# Side-chain replacements in a minibinder for pyridoxamine 5'-phosphate oxidase

The target was pyridoxamine 5'-phosphate oxidase from Streptomyces.

Target sequence: MSQNDAFRALDRQECLRLLAEAPVGRVVYTRQALPAVLPINFCLDTDLSVLLRTSPDSDLIRAIDGVVVAFEADEFDATTQSGWSVVVTGRATLVTDLAEHERLSHSGPTSWMPLRDAVLVRIESGIVTGRELKGTHGAR

Starting binder sequence: SEEAKKELEESYEAFGAYVKERKAEIYEKAGNDPNSTEEDKKKDLSELLRSVLEFMKKYRETKKALN

Backbone model:
Amino acid sequence: MSQNDAFRALDRQECLRLLAEAPVGRVVYTRQALPAVLPINFCLDTDLSVLLRTSPDSDLIRAIDGVVVAFEADEFDATTQSGWSVVVTGRATLVTDLAEHERLSHSGPTSWMPLRDAVLVRIESGIVTGRELKGTHGAR
Amino acid sequence: SEEAKKELEESYEAFGAYVKERKAEIYEKAGNDPNSTEEDKKKDLSELLRSVLEFMKKYRETKKALN
């Protein structure tokens, strides 16, 4: 058994559990044929989809509605050299259904802007992959 | 009054239907009109989303006042 193999693949359930604990992630998408990355607050809805909050004037809105994107969150502790990363790949859609908007206004993600002034984007949790890095201290 | 509550909920359903139709129109124009730009789509979506936020604010305030 190699003591140098620090990576472990995470299954879907482990990935979603870790994702639920993280307050911030990154949307990875295509803008004008180039990759773009946007750090953003998020949470998981009850169906485990990723929910984002943004401004109605955001360039993000025009770029991702109806498009497959990636959403990544991670946490790494440099002292223990341990952590994890999770990527969700799925279709992003604007939340325009009024009942969904109202429901999510009371329980949506924490953000730099008030929920009542924000529009919501949903990313389906279609393909979920993740890796865990076990540290070298006591965790190996 | 019950009549005011009914009118409020009818306006909610009508606005929800409008939102669905308007979003479809914005995407159809963007996909079919060669003169349509990404900035045109952005402006149309921003306006629609702002109207949703404004409607929902007024809806919540009115509903609270009637209950």
């Amino acid at each position: 058994m190699s003591q140098n193999d620090a990576f472990r693949a995470l299954d879907r359930q482990e990935c979603l559990r870790l994702l639920a604990e993280a307050p911030v992630g990154r949307v990875v998408y295509t803008r004008q044929a180039l990759p773009a990355v946007l750090p953003i607050n998020f949470c998981l809805d009850t169906d485990l989809s990723v929910l984002l909050r943004t401004s109605p004037d955001s360039d993000l809105i025009r770029a991702i509605d109806g498009v497959v994107v990636a959403f990544e969150a991670d946490e790494f502790d440099a002292t223990t050299q341990s952590g994890w990363s999770v990527v969700v790949t799925g279709r992003a859609t604007l939340v325009t259904d009024l009942a969904e908007h109202e429901r999510l206004s009371h329980s949506g993600p924490t953000s730099w802007m008030p929920l009542r002034d924000a529009v919501l984007v949903r990313i389906e949790s279609g393909i979920v992959t993740g890796r865990e890095l076990k540290g070298t201290h006591g965790a190996r | 009054s019950e009549e005011a509550k009914k009118e409020l909920e009818e306006s909610y359903e009508a606005f929800g239907a409008y939102v669905k139709e308007r979003k479809a129109e914005i995407y159809e124009k963007a996909g079919n009109d060669p003169n349509s730009t990404e900035e045109d789509k952005k402006k149309d979506l921003s306006e629609l989303l702002r109207s949703v936020l404004e409607f929902m604010k007024k809806y919540r305030e009115t509903k609270k006042a009637l209950n």

All structures and binding outcomes here came from computation, not measurement.

## The contacts with target T96, R62 and E102

We begin with V19A, in the binder's first helix, which weakened the modelled interaction relative to its parent, the starting design. The valine had only grazed target T96, and the alanine variant could not be placed reliably. So light a contact did not readily explain the loss.

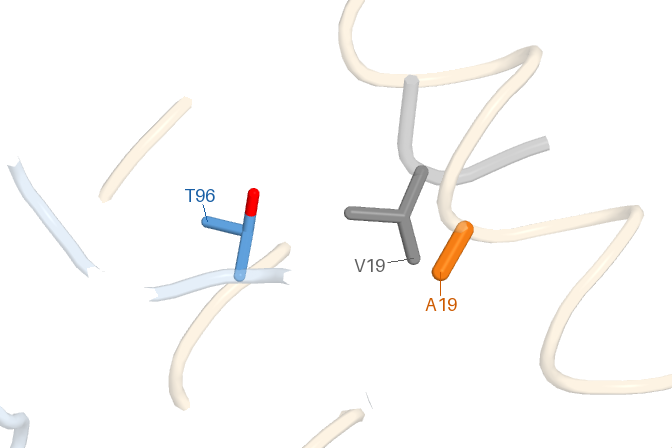
V19A beside target T96, with the old side chain in gray, the new one in orange and target residues in blue. The close-ups each come from a single predicted structure, whose polar contacts are dashed; a bond that most other predictions lack is treated as absent in the text.

E39V, in the second helix, left predicted binding about the same. The glutamate had formed a salt bridge with target R62, which valine cannot do. The new pose was uncertain, but the result suggested that this bridge contributed little.

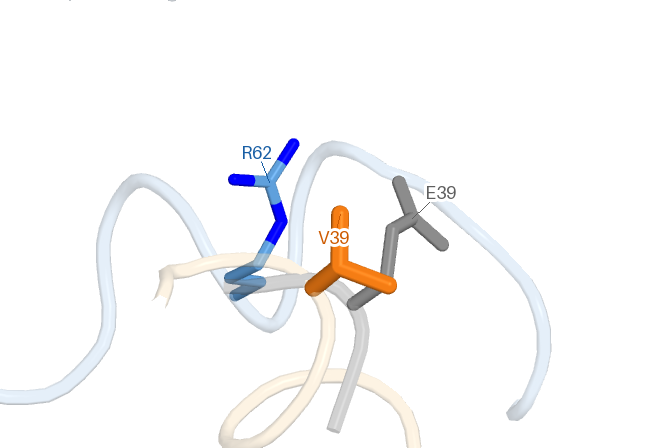
E39V beside target R62.

With R60Q, the design was less likely to bind, by the model. The arginine had paired with target E102. Removing its positive charge may have cost that attraction, although there was no dependable structure to confirm it.

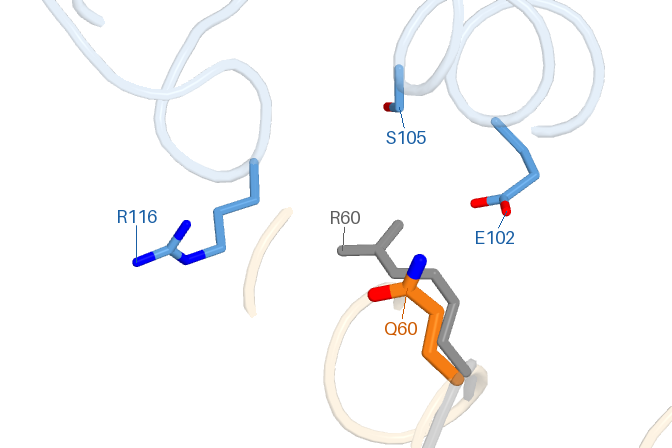
R60Q laid onto the parent's pose, with target E102, S105 and R116.

E39D made no real difference to the modelled interaction. Aspartate kept the charge on a shorter side chain, and the salt bridge to target R62 dwindled to a glancing contact. Again, that bridge looked dispensable.

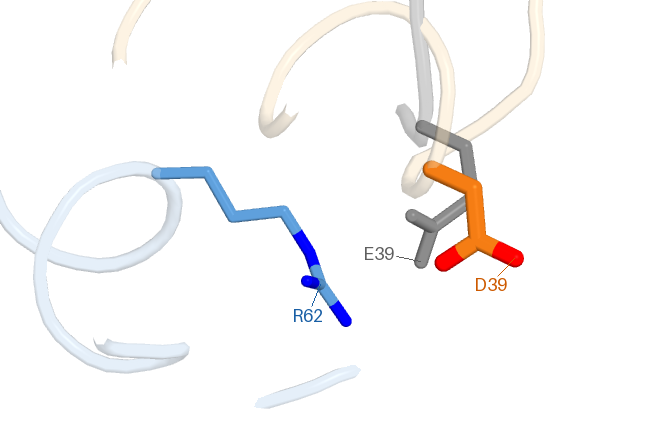
E39D beside target R62.

V19T made the modelled interaction weaker. Threonine resembles valine in shape but trades a methyl for a hydroxyl, and its placement relative to target T96 was unclear. Taken with the alanine result, this hinted that the parent needed nonpolar bulk here.

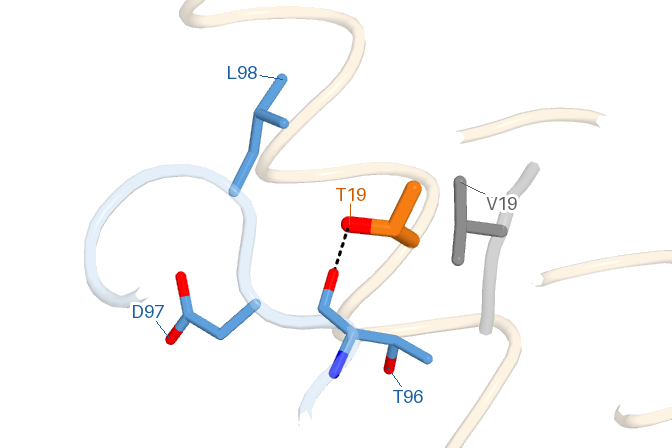
V19T with target T96, D97 and L98.

## Along the target loop at P56 and D57

R50A left the design less likely to bind, by the model. The arginine had rested against target P56 and formed a salt bridge with target D57. Alanine has neither the reach nor the charge, a plausible reason for the loss, though its pose remained unsettled.

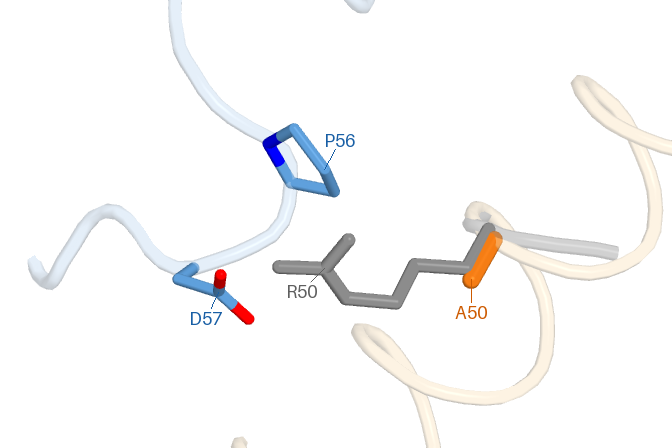
R50A laid onto the parent's pose, with target P56 and D57.

After L53G, the modelled interaction held roughly steady. The leucine had lain against target P56 and D117, and glycine removed that side chain entirely. With no trustworthy pose for the variant, the contacts could not explain this tolerance.

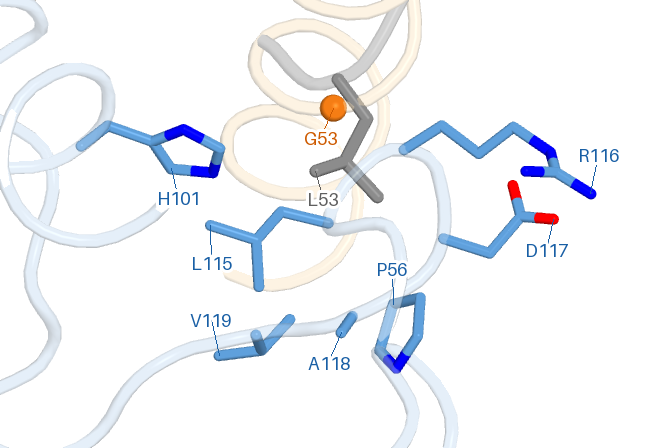
L53G with target P56, H101 and L115 through V119.

S46A also left predicted binding essentially unchanged. The serine had made a hydrogen bond to the backbone of target P56. The variant's position was uncertain, but the hydroxyl appeared expendable, perhaps because water can satisfy the same backbone group.

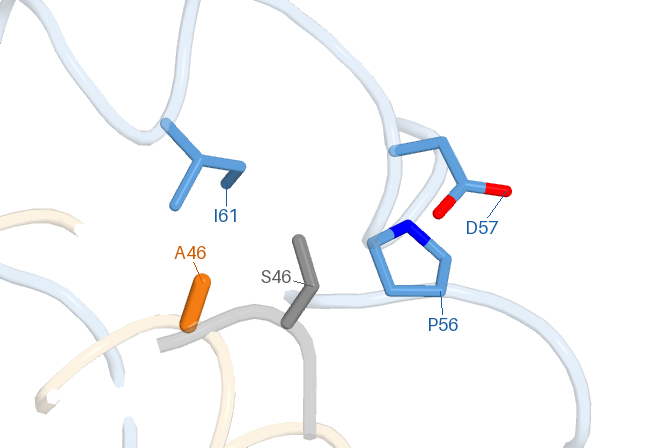
S46A with target P56, D57 and I61.

## Around target I61, R62 and V119

K42F made the design far more likely to bind, by the model. The lysine had hydrogen-bonded to the backbone of target D57 and formed a salt bridge with target D59, but it also held its positive charge close to target R62. Phenylalanine instead settled against target D57, I61 and R62, while binder L53 gained contact with target V119. Relief from repulsion and a broad nonpolar surface probably outweighed the lost polar bonds. This variant became the parent.

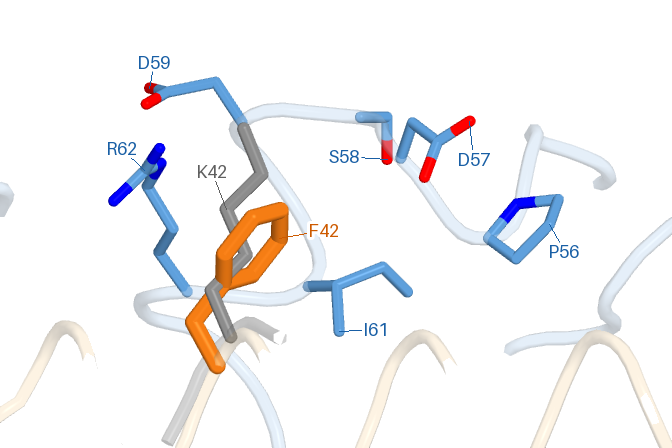
K42F with target P56, D57, S58, D59, I61 and R62.

From there, F42D weakened the modelled interaction. Aspartate formed a salt bridge with target R62 but gave up the ring's contacts with target D57 and I61. Binder E39 also lost its bridge to that arginine, and binder K23 lost contact with target T96. A complementary charge apparently could not make up for the ring.

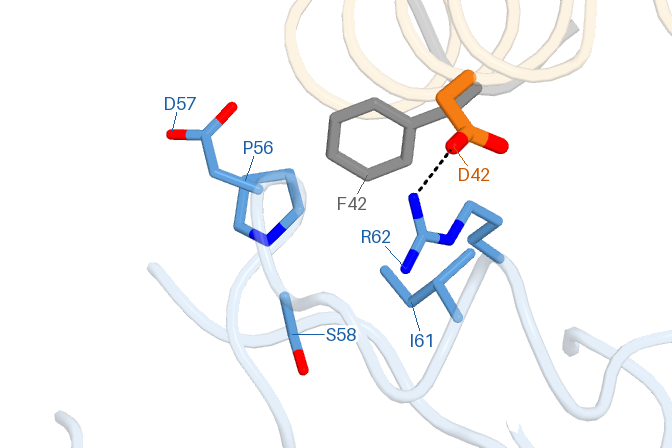
F42D with target P56, D57, S58, I61 and R62.

With L49R, the modelled interaction got much weaker. The leucine had nestled among target P56, L94 and V119, all nonpolar. No reliable pose emerged for arginine, but a long, charged side chain would probably be hard to accommodate there.

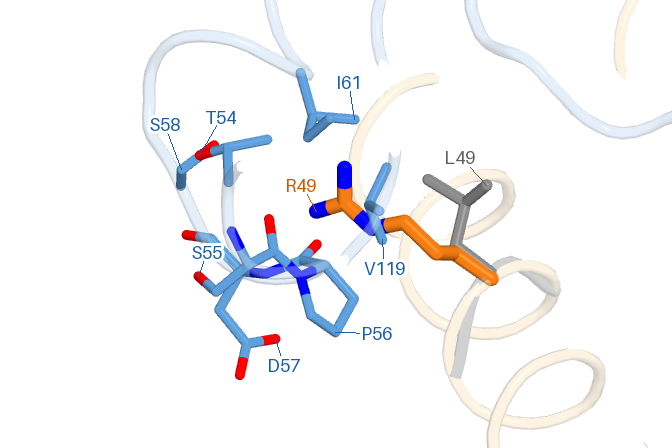
L49R laid onto the parent's pose, with target T54 through S58, I61 and V119.

F42A was less likely to bind than the parent, by the model. Alanine still touched target R62 but no longer reached target D57 or I61. Because alanine is also uncharged, this suggested that phenylalanine did more than remove a repulsion: its bulk mattered.

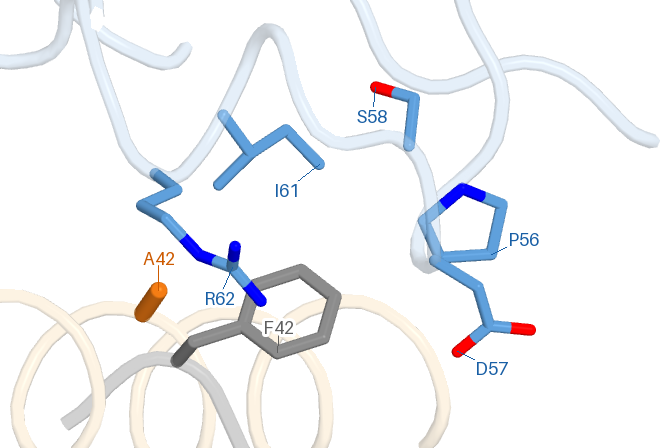
F42A with target P56, D57, S58, I61 and R62.

R50P sharply weakened the modelled interaction. Like alanine earlier, proline removed the side chain that met target P56 and paired with target D57. Proline also lacks the backbone hydrogen that a helix uses for bonding, so it may have distorted the second helix, though the structure was too uncertain to tell.

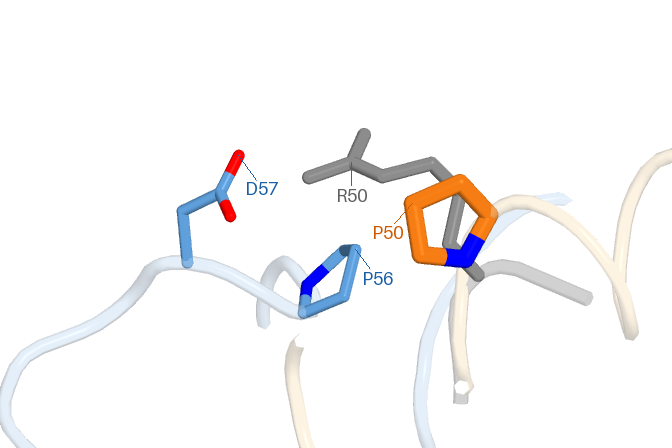
R50P laid onto the parent's pose, with target P56 and D57.

By the model, L49M made binding less likely. Methionine kept the contacts with target L94 and V119 but lost the one with target P56. Its flexible, unbranched chain may have suited this patch less well than a branched one.

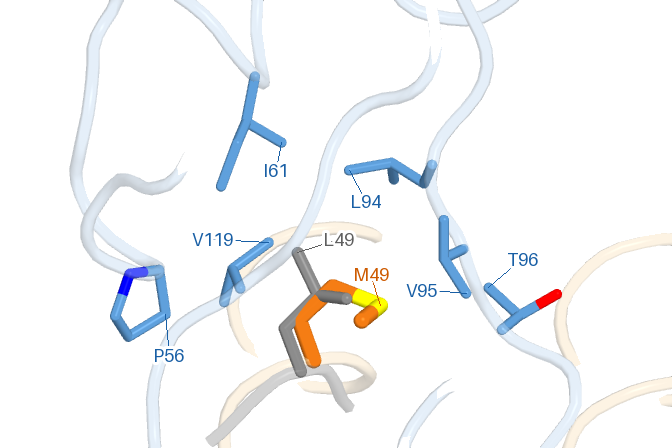
L49M with target P56, I61, L94, V95, T96 and V119.

## The target surface from L94 to A99

Y12F, in the first helix, made the modelled interaction much stronger. The tyrosine had leaned on target L98 and hydrogen-bonded to the backbone of target A99, whereas phenylalanine made nonpolar contact with both. Only a hydroxyl was removed, so perhaps its hydrogen bond had not repaid the cost of taking it out of water. The design carrying Y12F/K42F became the parent.

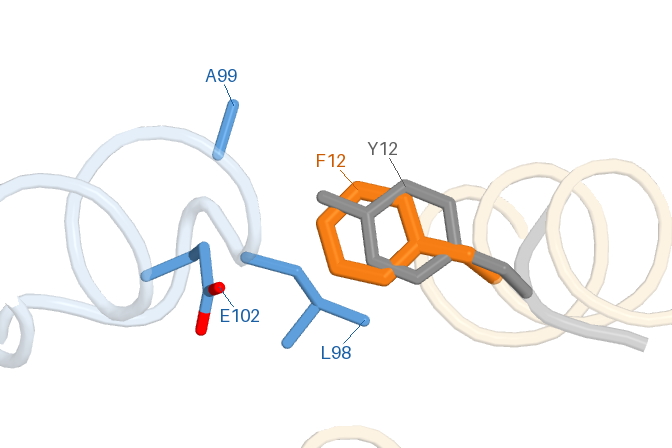
Y12F with target L98, A99 and E102.

On this parent, L49V was about as likely to bind, by the model. Leucine had touched target P56, I61, L94 and V119, while valine reached only V119. Elsewhere, binder K20 gained a salt bridge to target D97, binder V52 met target H101, and binder K23 traded its bridge to target D65 for a hydrogen bond to the backbone of target L94. Binder F12 lost contact with target A99, and binder S46 lost a hydrogen bond to target D57. These shifts may have balanced out, and the parent kept its leucine.

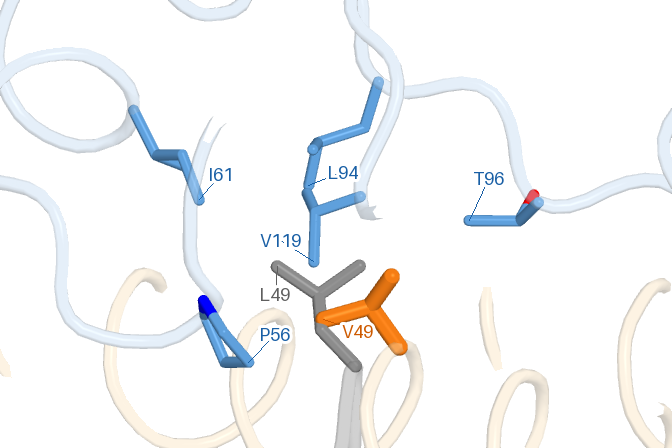
L49V with target P56, I61, L94, T96 and V119.

V19A was tried again, now alongside Y12F/K42F, and the modelled interaction stayed about level. Contact with target T96 became faint and binder L53 lost target V119, while binder K63 gained a salt bridge to target E102. The replacement was not kept, but its earlier cost had disappeared, possibly because the interface now had more support elsewhere.

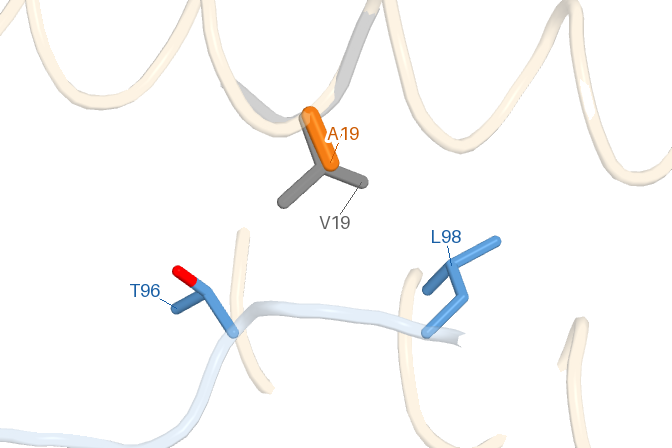
V19A with target T96 and L98.

V52I made the design more likely to bind, by the model. Valine had touched target L98, and isoleucine, one carbon larger, reached target T96 as well. Binder K23 exchanged its salt bridge to target D65 for a hydrogen bond to target T96, binder F42 added contact with target S58, and binder K63 paired with target E102. Fuller packing was a likely cause, perhaps helped by these adjustments, and the replacement was kept.

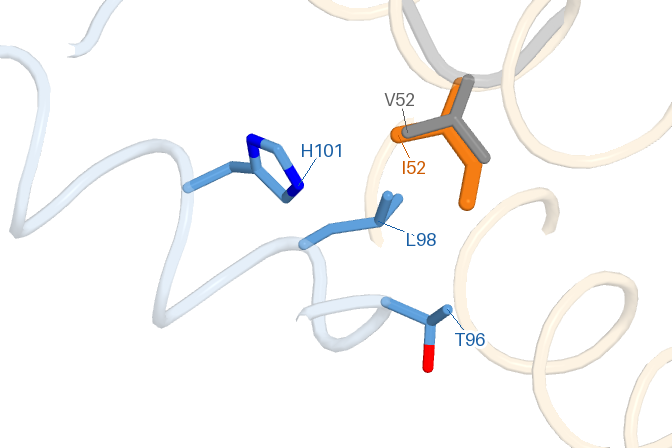
V52I with target T96, L98 and H101.

## The whole interface

The best design was Y12F/K42F/V52I. It was far more likely to bind than the starting design, by the model, and its interface was predicted with confidence.

Final binder sequence: SEEAKKELEESFEAFGAYVKERKAEIYEKAGNDPNSTEEDKFKDLSELLRSILEFMKKYRETKKALN

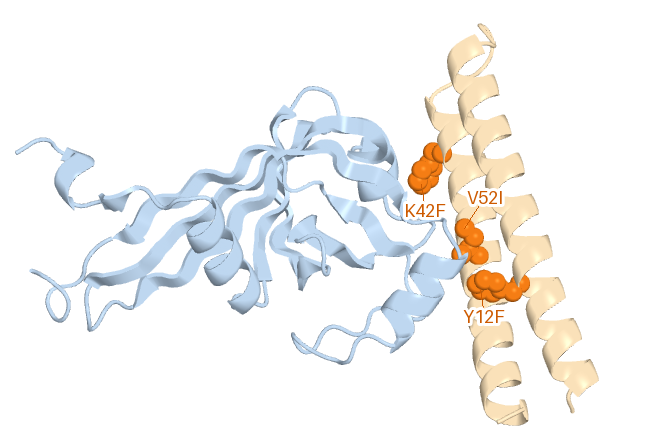
The final complex, with the target in pale blue, the binder in pale orange and the side chains that differ from the start as orange spheres.

So what did this target want? The predictions favored nonpolar side chains on two patches. At target D57, I61 and R62, binder position 42 did best with phenylalanine, ahead of lysine, aspartate and alanine. Around target L98, they favored phenylalanine over tyrosine at binder position 12 and isoleucine over valine at 52. Binder F15, F55 and M56 completed that cluster, though they were never varied.

Between the patches, the predictions favored a branched nonpolar residue, leucine or valine, at binder position 49, facing target V119. They also favored keeping binder R50 beside the target's P56 loop and binder R60 near an acidic partner, which was target E102 at the start and target D117 at the end. Binder V19 mattered in the starting design but less so later, while positions 39, 46 and 53 tolerated the replacements tried on the starting design.

The choices to avoid, by the model, were a charged or very small side chain at binder position 42, arginine or methionine at 49, and the loss of either arginine at 50 or 60, especially to a proline at 50.